Mutating a nanobody against a cyanobacterial DUF2442 protein

The target is a DUF2442 domain-containing protein from Cyanobacteriota, possibly one domain of a longer chain. Its site combines strands, helices and loops, with acidic side chains beside hydrophobic ones.

Target sequence: MLYKITKLTIEADHKLRIFYANESNIVVDFNPIIEKGGVLSKLAAPEFFAQVSIGESGRYIQWPEEIEFCADALWFESHPKDNKFQASNEELLTK

Starting nanobody, 118 residues: QGQLVESGGGLVQPGGSLRLSCADAGDTFASSALAWYRQAPGKERELVARILLSGRIKYADFVKGRFTISRDNAKSTLYLQMNSLKPEDTAMYYCARAGLGSYLYDYWGQGTRVTVSA

Backbone model:
Amino acid sequence: MLYKITKLTIEADHKLRIFYANESNIVVDFNPIIEKGGVLSKLAAPEFFAQVSIGESGRYIQWPEEIEFCADALWFESHPKDNKFQASNEELLTK
Amino acid sequence: QGQLVESGGGLVQPGGSLRLSCADAGDTFASSALAWYRQAPGKERELVARILLSGRIKYADFVKGRFTISRDNAKSTLYLQMNSLKPEDTAMYYCARAGLGSYLYDYWGQGTRVTVSA
């Protein structure tokens, strides 16, 4: 099932509330991503962070500097049990 | 299973062409940012080309129009068409996938060797 983003709201401390077409929403904390450094550290600046937008058909979110995040992957960060590939990946890794 | 398998490398003369392929067994191919990197002996791994989730493509400056990245979502395959090859293109070429987002490459292939010499 493809997850589609319909709305974004910016919350304090580099958190983003992401609304999906399935009428659910999640909150993603971007601080761990910012701490990875490089281009991703630009997200730390509030005015840069505020430039987020929804990509084509709600399939990703994007910022300037070619920063993009997948709608499905963001969902699975909050709902790991919904990710059938996580179970398969764990099984393969233990072999 | 998230494994990337590169192919199409080999020995080629200067000015020649090769087409690299990267097969992805995972179900997230169409929803991933994809890239080719290379590593010459004694050097650090460097970006060659990438395709973002938006479909935007970026090439490294050294490519200078000689390489073309593309993907075929029906075949879950990423390609790198390399033309006008030079000895300095000799390297191991790696396919990479960023599942979560750009700059966060979480899977890498084993690489395919490209050797450009007379």
């Amino acid at each position: 099932m493809l997850y589609k983003i319909t709305k974004l709201t910016i919350e304090a401390d580099h958190k983003l509330r992401i609304f999906y077409a399935n009428e659910s929403n999640i909150v993603v904390d971007f601080n761990p991503i910012i701490e990875k450094g490089g281009v991703l550290s630009k997200l730390a600046a509030p005015e840069f962070f505020a430039q987020v937008s929804i990509g084509e058909s709600g399939r990703y979110i994007q910022w300037p500097e070619e920063i993009e995040f997948c709608a499905d992957a963001l969902w699975f960060e909050s709902h790991p049990k919904d990710n059938k590939f996580q179970a398969s990946n764990e099984e393969l890794l233990t072999k | 299973q998230g494994q990337l398998v590169e192919s199409g490398g080999g020995l080629v003369q200067p000015g020649g062409s090769l087409r690299l392929s990267c097969a992805d067994a995972g179900d997230t191919f169409a929803s991933s940012a994809l890239a080719w990197y290379r590593q010459a002996p004694g050097k650090e791994r460097e970006l060659v080309a990438r395709i973002l989730l938006s479909g935007r493509i970026k090439y490294a400056d050294f490519v200078k129009g000689r390489f073309t990245i593309s993907r075929d979502n029906a075949k879950s395959t990423l390609y790198l068409q390399m033309n006008s090859l030079k000895p300095e293109d000799t390297a191991m070429y790696y396919c990479a996938r960023a599942g979560l987002g750009s700059y966060l490459y979480d899977y890498w292939g084993q690489g395919t060797r490209v050797t450009v010499s007379a």

Numbering is sequential along each chain. Every structure and binding effect described here is a computational prediction, not a measurement.

All three binding loops initially touch the target. CDR1 rests on target F85, CDR2 meets Y60, E66 and E68, and CDR3 hydrogen-bonds along the backbone from E65 to C70 while reaching the neighboring helices. Each design mutates the parent, meaning the best design so far, and is compared with it.

For the L53K design, the predicted strength of binding shrinks. In the parent, this CDR2 leucine lies against target Y60, E68, F69 and C70. Lysine yields no reliable pose, so a poor fit between its charge and this partly aromatic patch is only an inference.

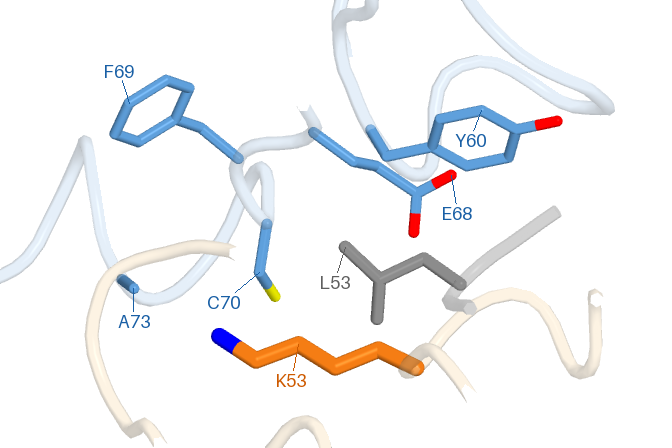
L53K near target Y60, E68, F69 and C70, with the old side chain gray, the new one orange and target residues blue. Dashes in these pictures mark polar contacts in a single prediction; a bond that most other predictions lack is treated as absent in the text.

In this model, S54I appears to leave the nanobody worse at binding. The CDR2 serine hydrogen-bonds to target E68 through both backbone and side chain. Isoleucine loses these bonds and leans on target R59 and Y60 in a shifted pose, where new contacts apparently fail to compensate.

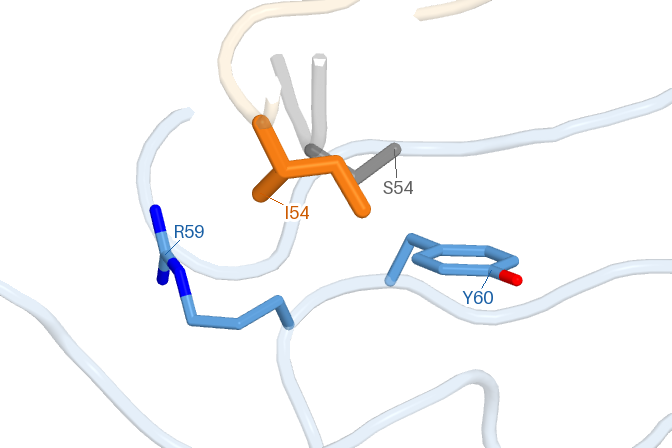
S54I beside target R59 and Y60, with the old binder laid onto the new pose.

Relative to the parent, G99Y is predicted to favor complex formation, and it is carried forward. The CDR3 glycine only grazes target C70 and A73, whereas tyrosine settles against A73, probably covering helix surface that glycine leaves open. Binder K58 also gains contact with target E66.

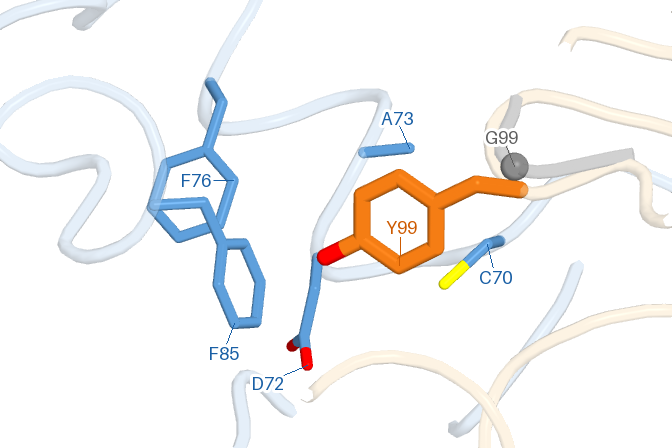
G99Y near target C70, A73 and F76.

With T28G, the computed binding strength falls. The CDR1 threonine rests on target F85, while glycine makes no lasting contact. Extra packing by CDR3 does not seem to repay that loss.

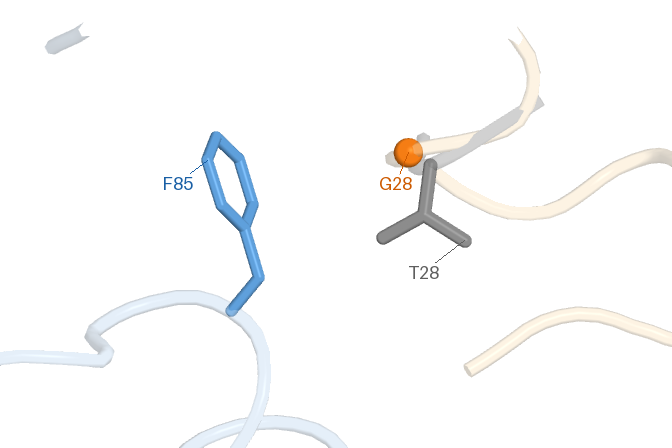
T28G beside target F85.

In the model, L53V leaves the nanobody about as good at binding as before, so the parent stays. Valine keeps target Y60 but gives up E68, F69 and C70, and binder K58 loses a salt bridge to target E66. Taken with the lysine result, this suggests that hydrophobic character matters more here than leucine's full reach.

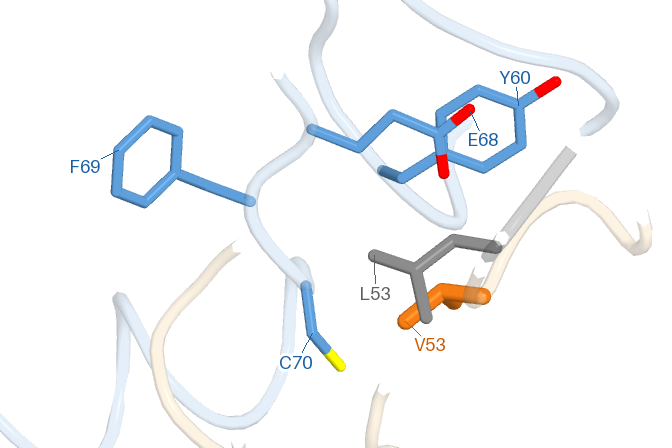
L53V near target Y60, E68, F69 and C70.

R56S is predicted to promote complex formation and becomes part of the parent. This CDR2 mutation trades a salt bridge with target E68 for a faint touch on E66, while binder L104 gains contact with target F69. The contacts do not readily explain the gain, but they show that a modelled salt bridge can be dispensable.

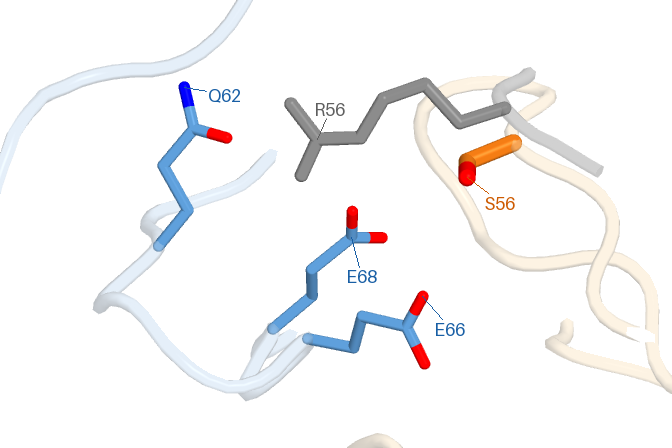
R56S near target Q62, E66 and E68.

For the reversion Y99G, predicted binding weakens. Tyrosine in this parent lies against target C70 and A73, which glycine hardly reaches. The ring thus still appears useful once R56S is present.

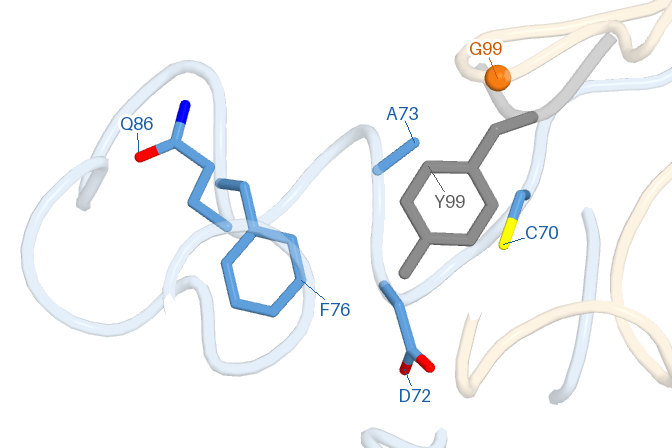
Y99G near target C70, A73 and F76.

Applied to the current parent, S54I appears in the model to make binding much worse. Serine still hydrogen-bonds to target E68 and touches Y60, but the isoleucine design cannot be placed with confidence. A branched, nonpolar side chain is plausibly a poor neighbor for that carboxylate.

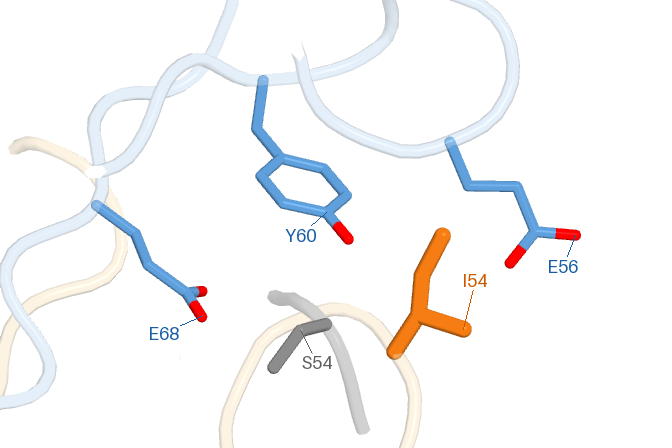
S54I laid onto the earlier design's pose, near target E56, Y60 and E68.

Against the parent, S102R is predicted to strongly disfavor complex formation. This CDR3 serine hydrogen-bonds to the backbone of target E66 and E68, and its own backbone pairs with that of E68. Arginine gives no dependable pose, perhaps because such closely paired chains leave little room.

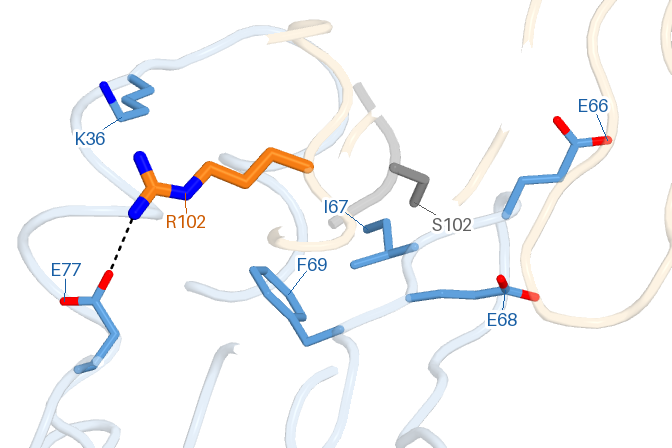
S102R near target E66, I67, E68 and F69.

For L52R, the computed strength of binding drops sharply. Both leucine and arginine at this CDR2 position lie against target E66 and E68, so the contacts leave the drop unexplained. Arginine gains no salt bridge, a reminder that placing a positive charge near acidic residues does not ensure pairing.

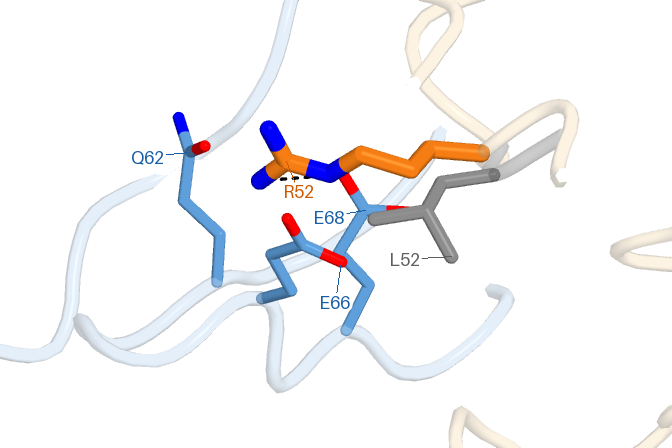
L52R beside target Q62, E66 and E68.

As modelled, Y99R leaves the nanobody far worse at binding. Tyrosine's packing against target C70 and A73 gives way to glancing contact with those residues and N83. As with glycine, the surface is poorly covered, and arginine's charge may add a further cost.

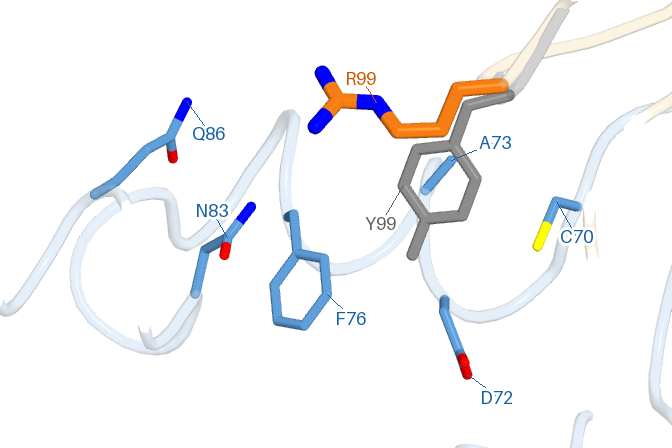
Y99R near target C70, A73 and N83.

A30S seems to leave predicted complex formation essentially unaffected, and it is not kept. Neither residue at this CDR1 position holds a contact with the target, which probably explains the tolerance. Binder L100 gains packing against target L74 without evident benefit.

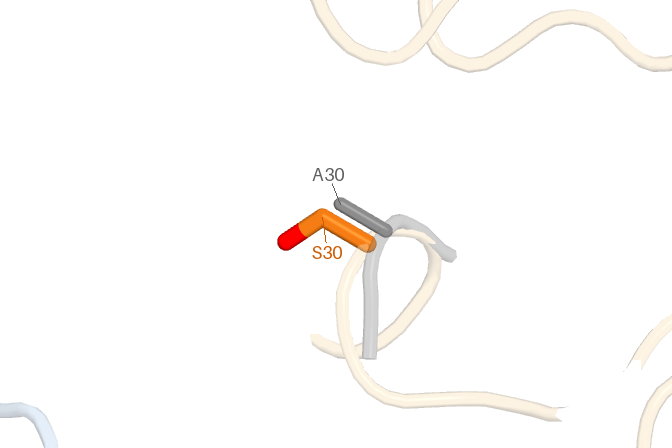
A30S, with no target residue close enough to draw.

For the A33I design, predicted binding strength grows, making it the new parent. The CDR1 alanine has no stable target contact, and isoleucine only brushes E68. Target I67 now meets binder S102 instead of Y103, and binder L104 loses target F69. Isoleucine may help seat the neighboring loops, though the contacts do not establish this.

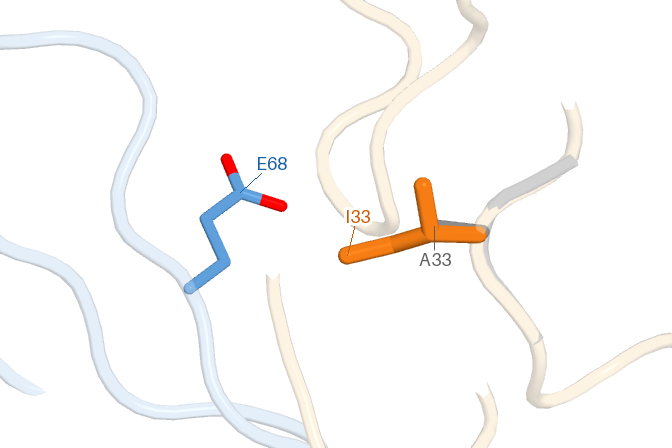
A33I beside target E68.

In this model, I33R appears to make the nanobody a much poorer binder. Where isoleucine lightly touches target E68, arginine produces no trustworthy pose. The position seems to suit a nonpolar side chain despite the nearby acid.

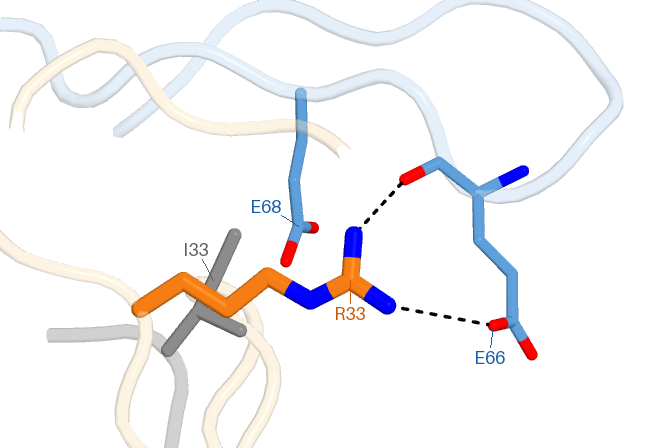
Binder I33R near target E66 and E68.

Relative to the parent, S102K is expected to hinder complex formation severely. Serine now packs against target I67 as well as bonding to the backbone on either side, and the lysine design has no reliable placement. Like arginine, lysine is probably too long.

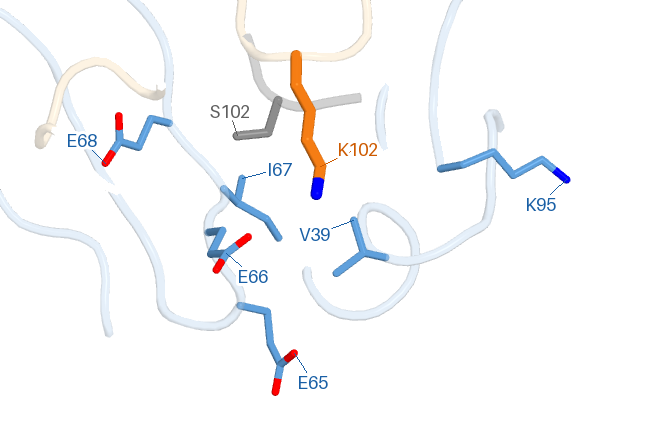
S102K near target E65, E66, I67 and E68.

With S102H, computed binding strength also falls steeply. The pose shifts, and histidine abandons serine's hydrogen bonds to lie against the target's own I33, F69 and E77. Binder L100 and Y103 lose their bonds to the backbone of target C70 and E65, respectively. Since histidine is mostly neutral, bulk or the missing hydroxyl explains the results at this position better than charge does.

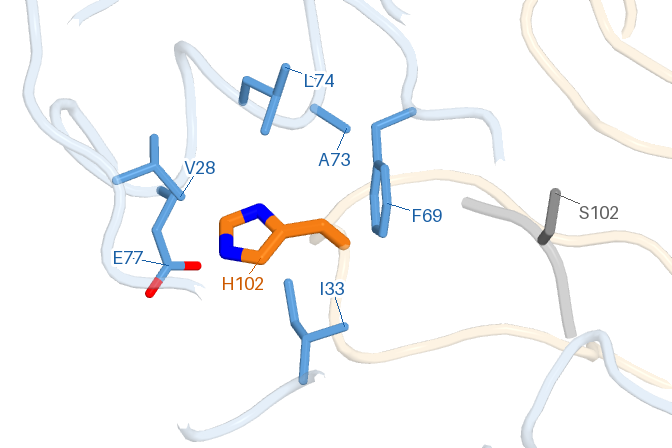
S102H near target I33, F69 and E77, with the old binder laid onto the new pose.

In the model, G101L leaves the nanobody much worse at binding. The CDR3 glycine skims target E68 and F69, while leucine presses against target I33 and F69. Although binder Y103 gains contacts with target E66, S102 loses its bond to that residue, and L100 loses target F69 and its backbone pairing with C70. The added bulk appears to disturb the loop's alignment with the strand.

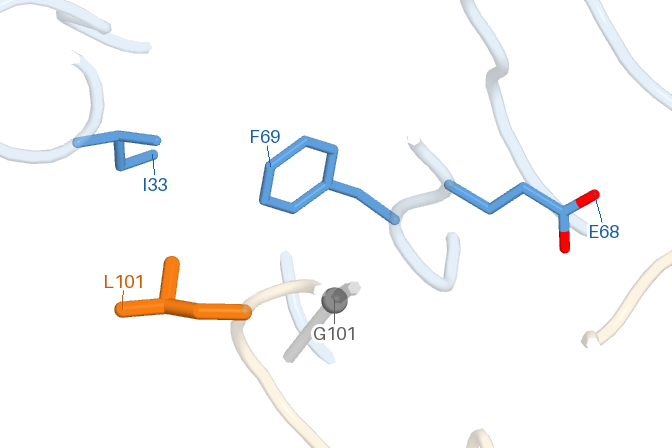
G101L beside target I33, E68 and F69.

S54Y is predicted to work strongly against complex formation. Tyrosine hydrogen-bonds to target R59 and lies against R59 and Y60, but serine's bonds to E68 disappear. As with isoleucine, reaching R59 seems a poor exchange.

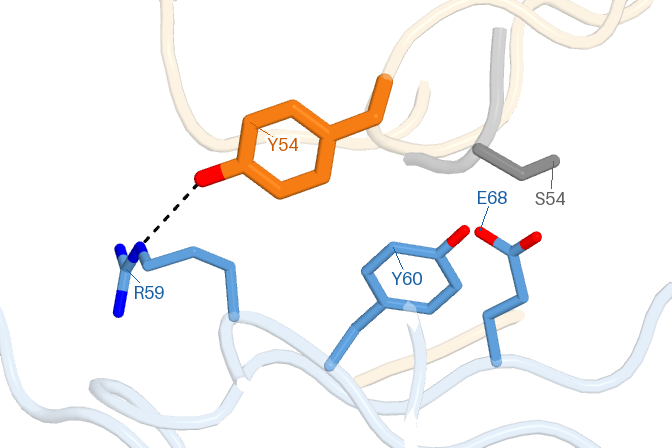
S54Y near target R59, Y60 and E68.

For S54H, the predicted strength of binding shrinks greatly. Histidine retains contact with target Y60 and a side-chain hydrogen bond to E68, yet the bond from its backbone is lost, as is binder L52's packing against E68. A hydrogen-bonding group alone appears insufficient, and serine's small size probably matters too.

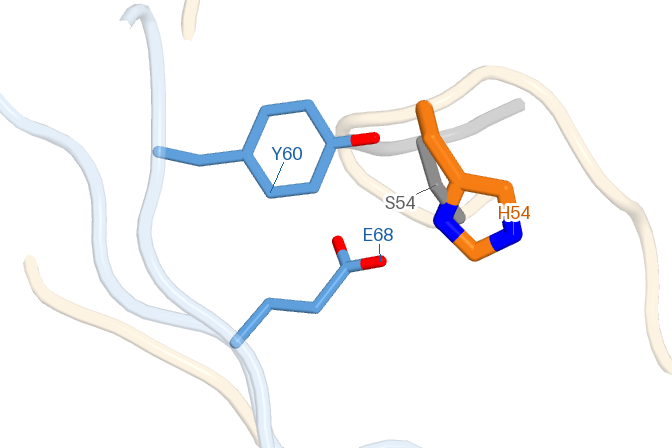
S54H beside target Y60 and E68.

The best design overall is A33I+R56S+G99Y. It is predicted to bind far better than the starting nanobody, with a confidently modelled interface.

Final sequence: QGQLVESGGGLVQPGGSLRLSCADAGDTFASSILAWYRQAPGKERELVARILLSGSIKYADFVKGRFTISRDNAKSTLYLQMNSLKPEDTAMYYCARAYLGSYLYDYWGQGTRVTVSA

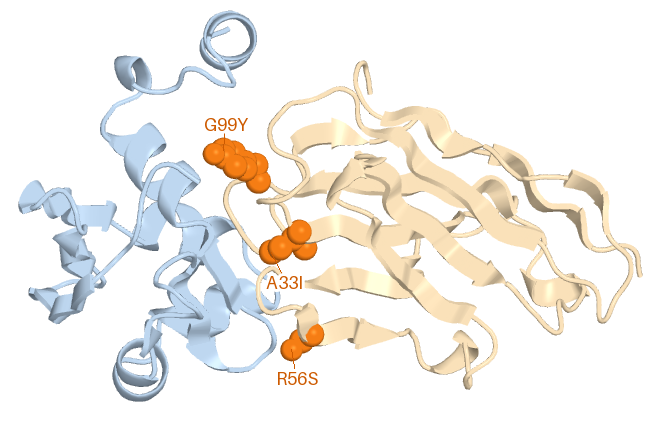
The final complex, with the target pale blue, the binder pale orange and the side chains of A33I+R56S+G99Y as orange spheres.

The predictions favor a binder that fits closely along the target's E66 to C70 stretch. In CDR3, L100 and S102 pair with the target backbone, and small residues at 101 and 102 appear to preserve that pairing. Tyrosine at 99 covers target C70 and A73 better than glycine or arginine. Binder Y103 and L104 meet the helix around target L40, and R50 forms a salt bridge with target E66, although no mutation tests these contacts.

In CDR2, the predictions favor serine at 54 for bonding to target E68, leucine at 52, leucine or valine at 53, and serine over arginine at 56. In CDR1, they favor threonine at 28 against target F85 and isoleucine at 33. They argue against added bulk at binder positions 54, 101 and 102, and against positive charge at 33, 52, 53, 99 and 102, however inviting the target's glutamates look.